# Nanobody design against an Actinoplanes PH domain-containing protein

Target, a PH domain-containing protein from Actinoplanes: MSIDRTSPSTPRCGWAVYYADRRIVVTSWYVETRAGRYPIADLDGVLRHLDFRHQGRGPRWMEIRAVYRGVDVLLFGTRDKADFERVRRALIRAVEINSSPLP

Starting nanobody, numbered sequentially along the chain: EVQLQESGGGLVQAGGSLRLSCAASGSVSDILVMGWYRQAPGKQREVVAVILLFGGEFYVDSVKGRFTISRDNAKNTVYLQMNSLKPEDTAVYYCNVGLGADPIEEEWGKGTLVTVSS

All structures here are computed, so every effect on binding is a prediction rather than a measurement.

## Candidate 1

Problem: What happens when the binder's Leu52 and Leu53 both change to Val, and Gly100 to Leu?

Solution: The candidate comes out far behind the starting design, with no reliable predicted pose. The CDR2 leucines originally rest against target Arg22, Val25, Tyr30 and Glu32. Shorter valines may not reach, though no mutation is isolated.

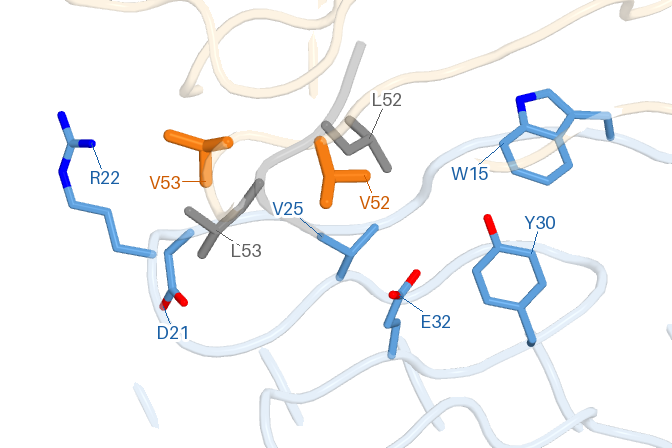
Leu52 to Val and Leu53 to Val near target Arg22, Val25, Tyr30 and Glu32, with old side chains gray, new ones orange and target residues blue. These views use one predicted model apiece and draw its polar contacts as dashes; some don't hold up in repeat predictions, and the text doesn't count them.

## Candidate 2

Problem: How do Leu32 to Met, Val33 to Ile and Gly98 to His fare?

Solution: They come out ahead in the prediction and become the running best. Met32 adds target Arg22 to its contacts with Ala20 and Asp21. Where Val33 only grazed target Val25, Ile33 packs against it and Val17, which His98 also reaches. Fuller coverage of these nonpolar valines plausibly helps.

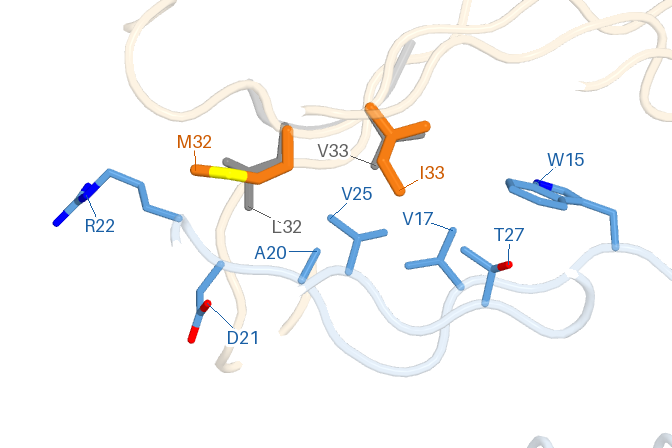
Leu32 to Met and Val33 to Ile near target Val17, Ala20, Arg22 and Val25.

## Candidate 3

Problem: What follows from Ile33 to Glu, Gly56 to His and Glu57 to Ala?

Solution: The prediction puts this far behind the running best, and the pose is uncertain. Glu33 brings charge to a position facing the target's valines, while His56 may crowd a backbone that hydrogen-bonded to target Glu32. Either could be costly.

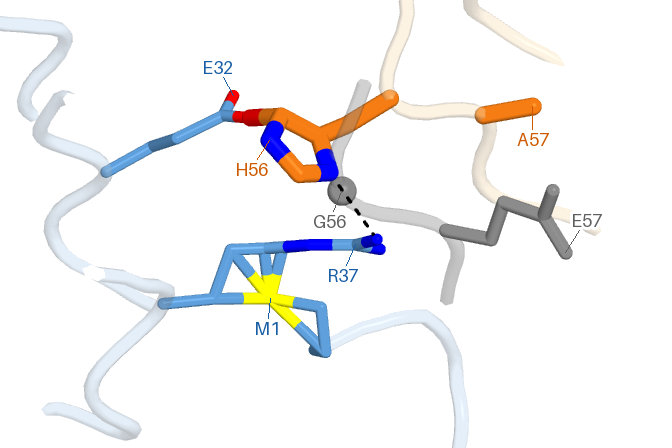
Gly56 to His and Glu57 to Ala near target Glu32 and Arg37.

## Candidate 4

Problem: What about Leu52 to Ile, Phe54 to Tyr and Ile104 to Leu?

Solution: This candidate falls behind in the prediction. Ile52 gains target Tyr30, but Tyr54 trades packing on target Arg23 and Glu32, and a backbone bond to Glu32, for a hydrogen bond to Arg22's backbone. Leu104 slips off target Val17, Tyr18 and Tyr19. The losses seem to outweigh the gains.

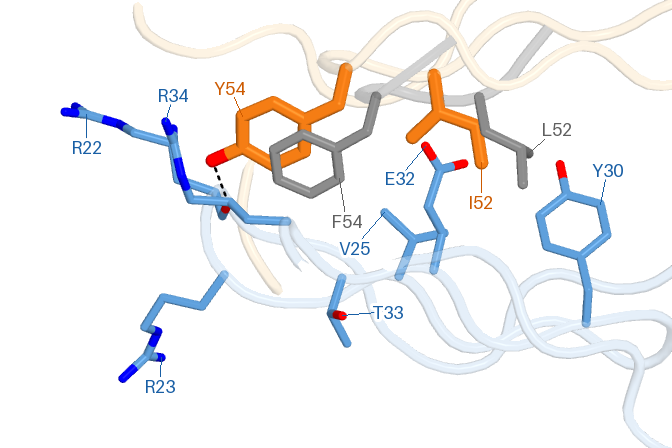
Phe54 to Tyr and Leu52 to Ile near target Arg22, Tyr30 and Glu32.

## Candidate 5

Problem: Where do Met32 to Leu, Phe58 to Leu and Gly100 to Leu lead?

Solution: They move ahead in the prediction, giving a new running best. Leu32 keeps methionine's contacts. Leu58 adds target Trp15 and Arg37 to Trp29 and Tyr30, and Leu100 in CDR3 meets target Asp21 and Arg22, which glycine missed. Binder Asp30 also forms a salt bridge with Arg22. The credit belongs to the set.

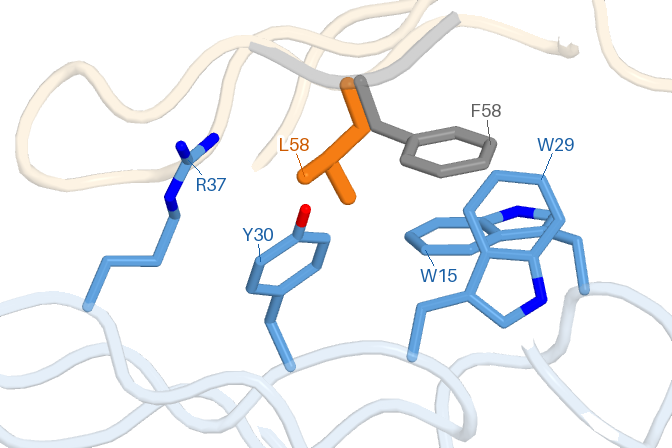
Phe58 to Leu near target Trp15, Trp29, Tyr30 and Arg37.

## Candidate 6

Problem: How does the design take Ile33 to Asp, Leu58 to Phe and Ile104 to Thr?

Solution: It lands far behind, without a dependable predicted pose. Phe58 worked in earlier complexes, so suspicion falls more on Asp33, another acid facing target Val17 and Val25. Thr104 also makes the position beside target Ala20 more polar.

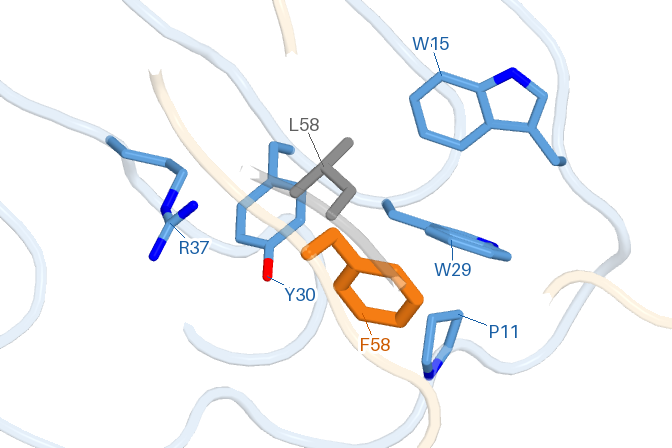
Leu58 to Phe near target Trp15, Trp29 and Tyr30.

## Candidate 7

Problem: What comes of Val50 to Ala, Leu52 to Tyr and Ile104 to Leu?

Solution: The candidate trails far behind in the prediction. Ala50 still touches target Trp15, and Leu104 shifts to target Val17 and Tyr18. Tyr52 gains hydrogen bonds to target Trp15 and Thr27, but binder Tyr37 loses its own to Trp15, as does Ser29 to target Arg22. The bulky ring may displace existing contacts.

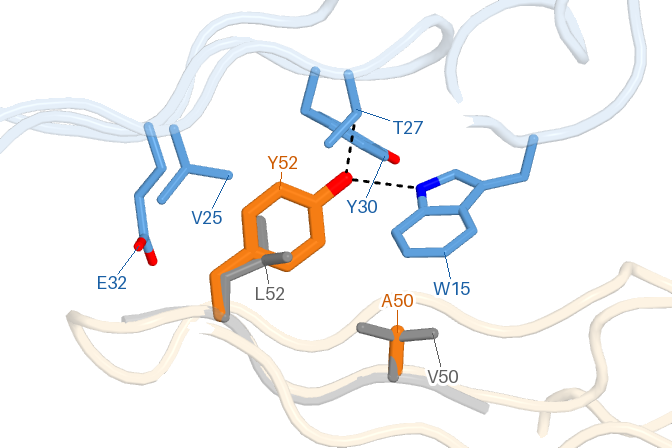
Leu52 to Tyr and Val50 to Ala near target Trp15, Thr27 and Tyr30.

## Candidate 8

Problem: What does Phe54 to Leu do alone?

Solution: It drops the design far behind in the prediction. Leu54 still meets target Glu32, Thr33 and Arg34, but loses Arg23 and the backbone bond to Glu32. Binder Gly55 loses its bond to Glu32, and Asp30 its salt bridge. Phenylalanine's broad ring, well suited to lying against arginine, appears to anchor CDR2.

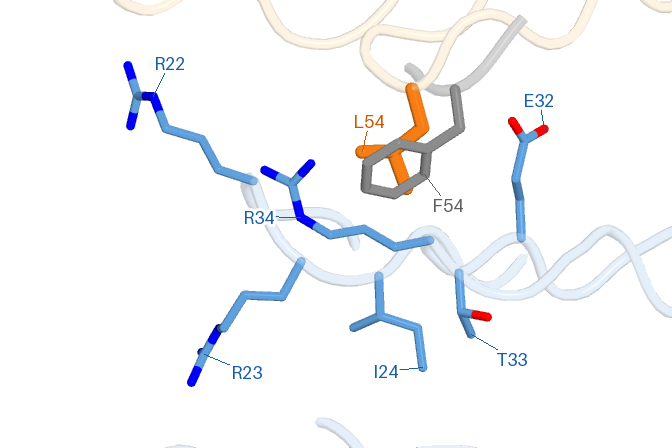
Phe54 to Leu near target Arg23, Glu32, Thr33 and Arg34.

## Candidate 9

Problem: How do Leu52 to Arg, Leu58 to Val and Ile104 to Leu compare?

Solution: They finish far behind in the prediction, with no trustworthy pose. Leu52 lay against target Glu32. Arginine might pair with that acid, but could be too long and polar for a site near target Trp15 and Val25.

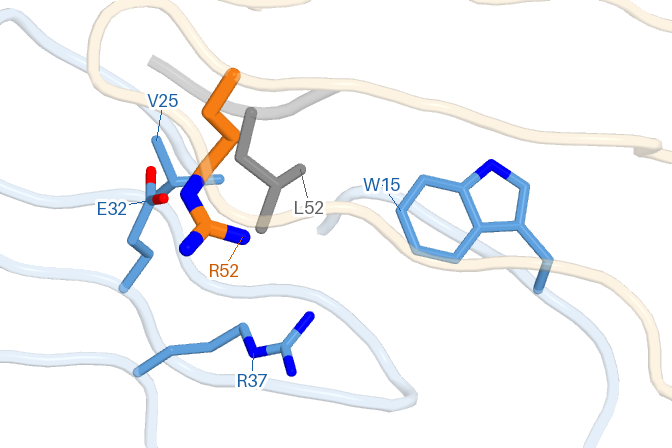
Leu52 to Arg, overlaid on the earlier design's pose, near target Trp15, Val25 and Glu32.

## Candidate 10

Problem: Does Ser29 to Asp change anything?

Solution: It comes out about level in the prediction and is not kept. This CDR1 residue hydrogen-bonds to target Arg22 through its backbone, as before, and the added charge makes no salt bridge.

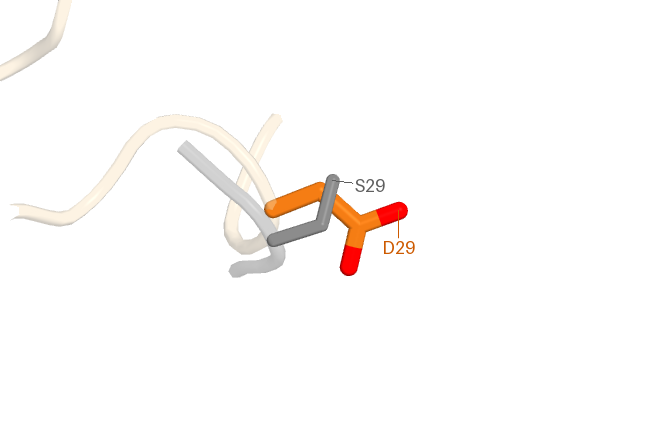
Ser29 to Asp, with no target residue near enough to draw.

## Candidate 11

Problem: What is the effect of Ser29 to Gln?

Solution: The prediction is again roughly level, so serine stays. The backbone bond to target Arg22 persists, suggesting that the side chain matters little.

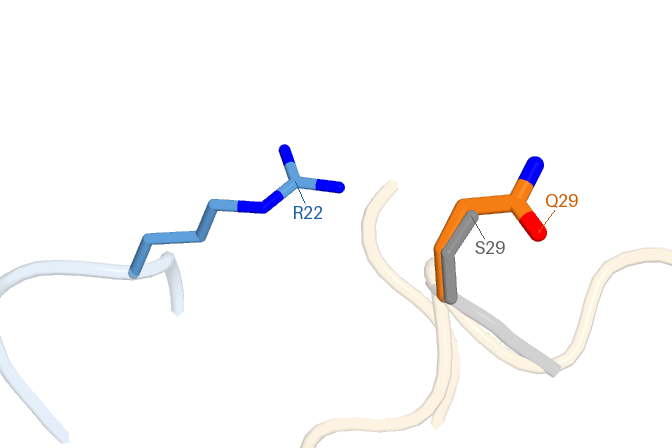
Ser29 to Gln near target Arg22.

## Candidate 12

Problem: What results from Asp30 to Leu, Leu58 to Asp and Tyr59 to Thr?

Solution: The candidate about ties in the prediction and is set aside. Asp58 leaves target Trp15 and Arg37 but forms a salt bridge with Arg12 and a hydrogen bond to Tyr30; Thr59's backbone also bonds to Arg12. Leu30 merely packs on target Arg22, and binder Asp102 loses its salt bridge to target Arg86. Gains and losses apparently cancel.

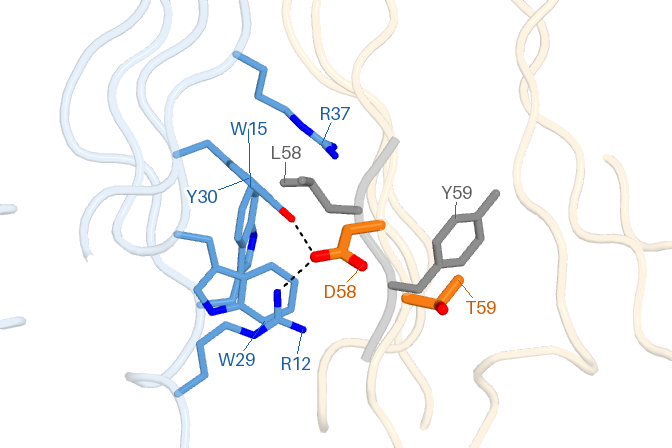
Leu58 to Asp and Tyr59 to Thr near target Arg12, Trp29 and Tyr30.

## Candidate 13

Problem: How do Asp30 to Asn, Leu32 to Phe and Leu53 to Phe perform?

Solution: The prediction leaves them far behind. Neutral Asn30 cannot keep the salt bridge to target Arg22. Phe32 loses target Ala20 and Asp21, and Phe53 loses Val25, suggesting that rigid rings fit here less well than leucines.

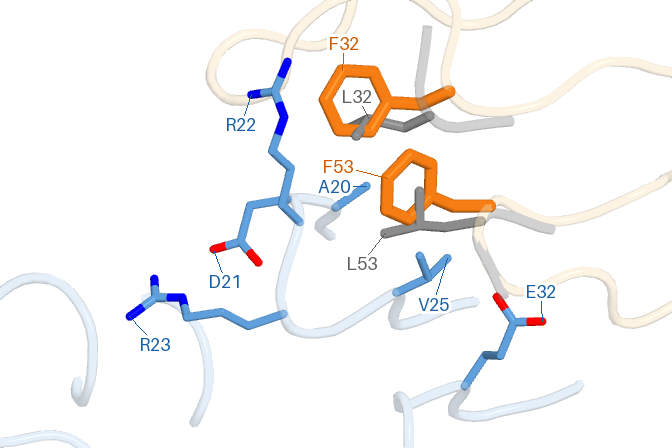
Leu53 to Phe and Leu32 to Phe near target Ala20, Asp21, Arg22 and Val25.

## Candidate 14

Problem: What does Leu58 to Val do alone?

Solution: It comes out ahead in the prediction and becomes the running best. Val58 keeps target Trp15, Trp29 and Tyr30 while dropping Arg37, so the contacts do not explain the gain. Candidate 9's setback therefore probably arose from its other mutations.

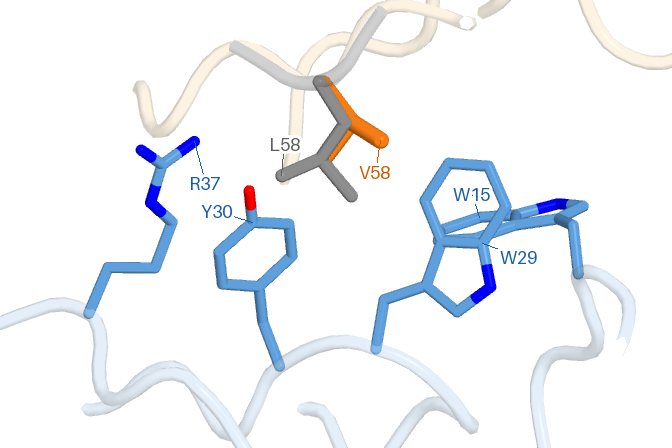
Leu58 to Val near target Trp15, Trp29, Tyr30 and Arg37.

## Candidate 15

Problem: What happens with Leu52 to Gln, Tyr59 to Leu and Leu100 to Pro?

Solution: This candidate ends far behind in the prediction. Gln52 hydrogen-bonds to target Tyr30 and Glu32, but Pro100 abandons target Asp21 and Arg22, and binder Ser29 and Leu32 also lose Arg22. Position 59 had little contact to lose. A loosened hold around Arg22 may be responsible.

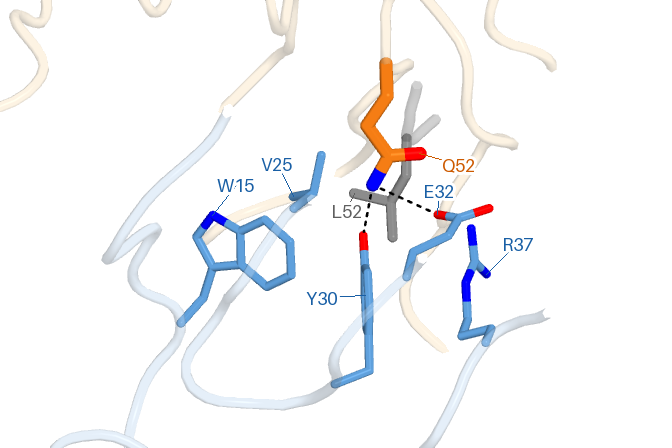
Leu52 to Gln near target Val25, Tyr30 and Glu32.

## Candidate 16

Problem: Where do Phe54 to Ala, Glu57 to Trp and His98 to Val leave the design?

Solution: It sits far behind in the prediction. Trp57 keeps the backbone bond to target Arg37, and Val98 still meets target Val17. Ala54, however, only brushes target Glu32, making the missing ring the likeliest cause, in line with candidate 8.

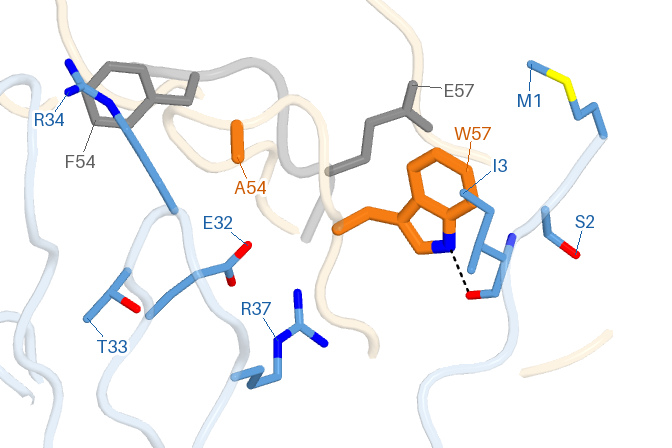
Phe54 to Ala and Glu57 to Trp near target Glu32, Thr33, Arg34 and Arg37.

## Candidate 17

Problem: What does Ile104 to Leu do alone?

Solution: It comes out about even in the prediction, and isoleucine stays. Both side chains pack on target Ala20, suggesting that this mutation did not drive the earlier setbacks that included it.

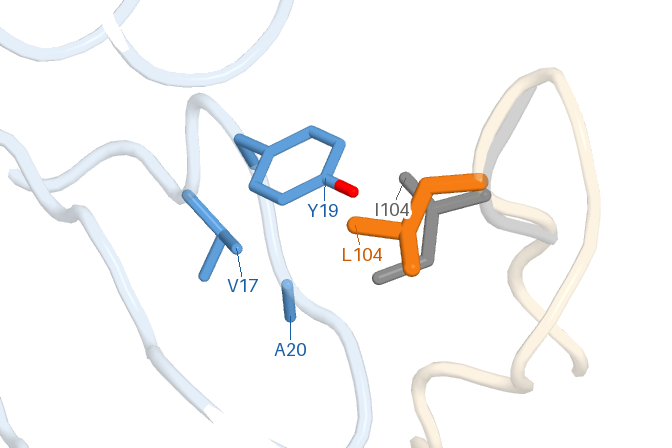
Ile104 to Leu near target Val17, Tyr19 and Ala20.

## What the predictions favor

Candidate 14 is the overall best, far ahead of the start in the prediction. It carries Val33 to Ile, Phe58 to Val, Gly98 to His and Gly100 to Leu.

Final sequence: EVQLQESGGGLVQAGGSLRLSCAASGSVSDILIMGWYRQAPGKQREVVAVILLFGGEVYVDSVKGRFTISRDNAKNTVYLQMNSLKPEDTAVYYCNVHLLADPIEEEWGKGTLVTVSS

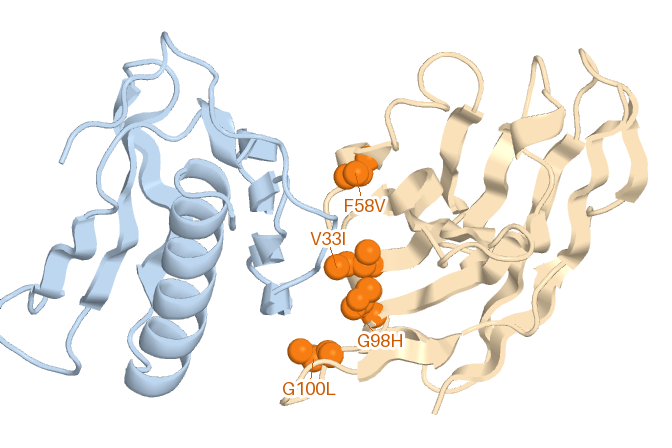
The final complex, with the target pale blue, the binder pale orange and side chains that differ from the start as orange spheres.

The predictions favor a CDR2 with Phe54 against target Arg23, Glu32, Thr33 and Arg34, and backbone bonds from binder residues 53 to 56 to Glu32. Compact Val58 suits target Trp15, Trp29 and Tyr30, while framework Tyr37 and Val47, with Val50, also cover Trp15.

Binder Ile33 and His98 cover target Val17, and Leu32 and Leu100 pack around target Asp21 and Arg22. Binder Asp30 and Asp102 pair with target Arg22 and Arg86, though a design lacking both bridges holds level when it gains others. Position 29 tolerates varied polar side chains, and 104 takes Ile or Leu.

The clearest thing to avoid is replacing Phe54. On evidence from combined mutations only, the predictions also disfavor acids at 33, rings at 32 and 53, proline at 100 and replacing Leu52, even where the substitute makes new hydrogen bonds.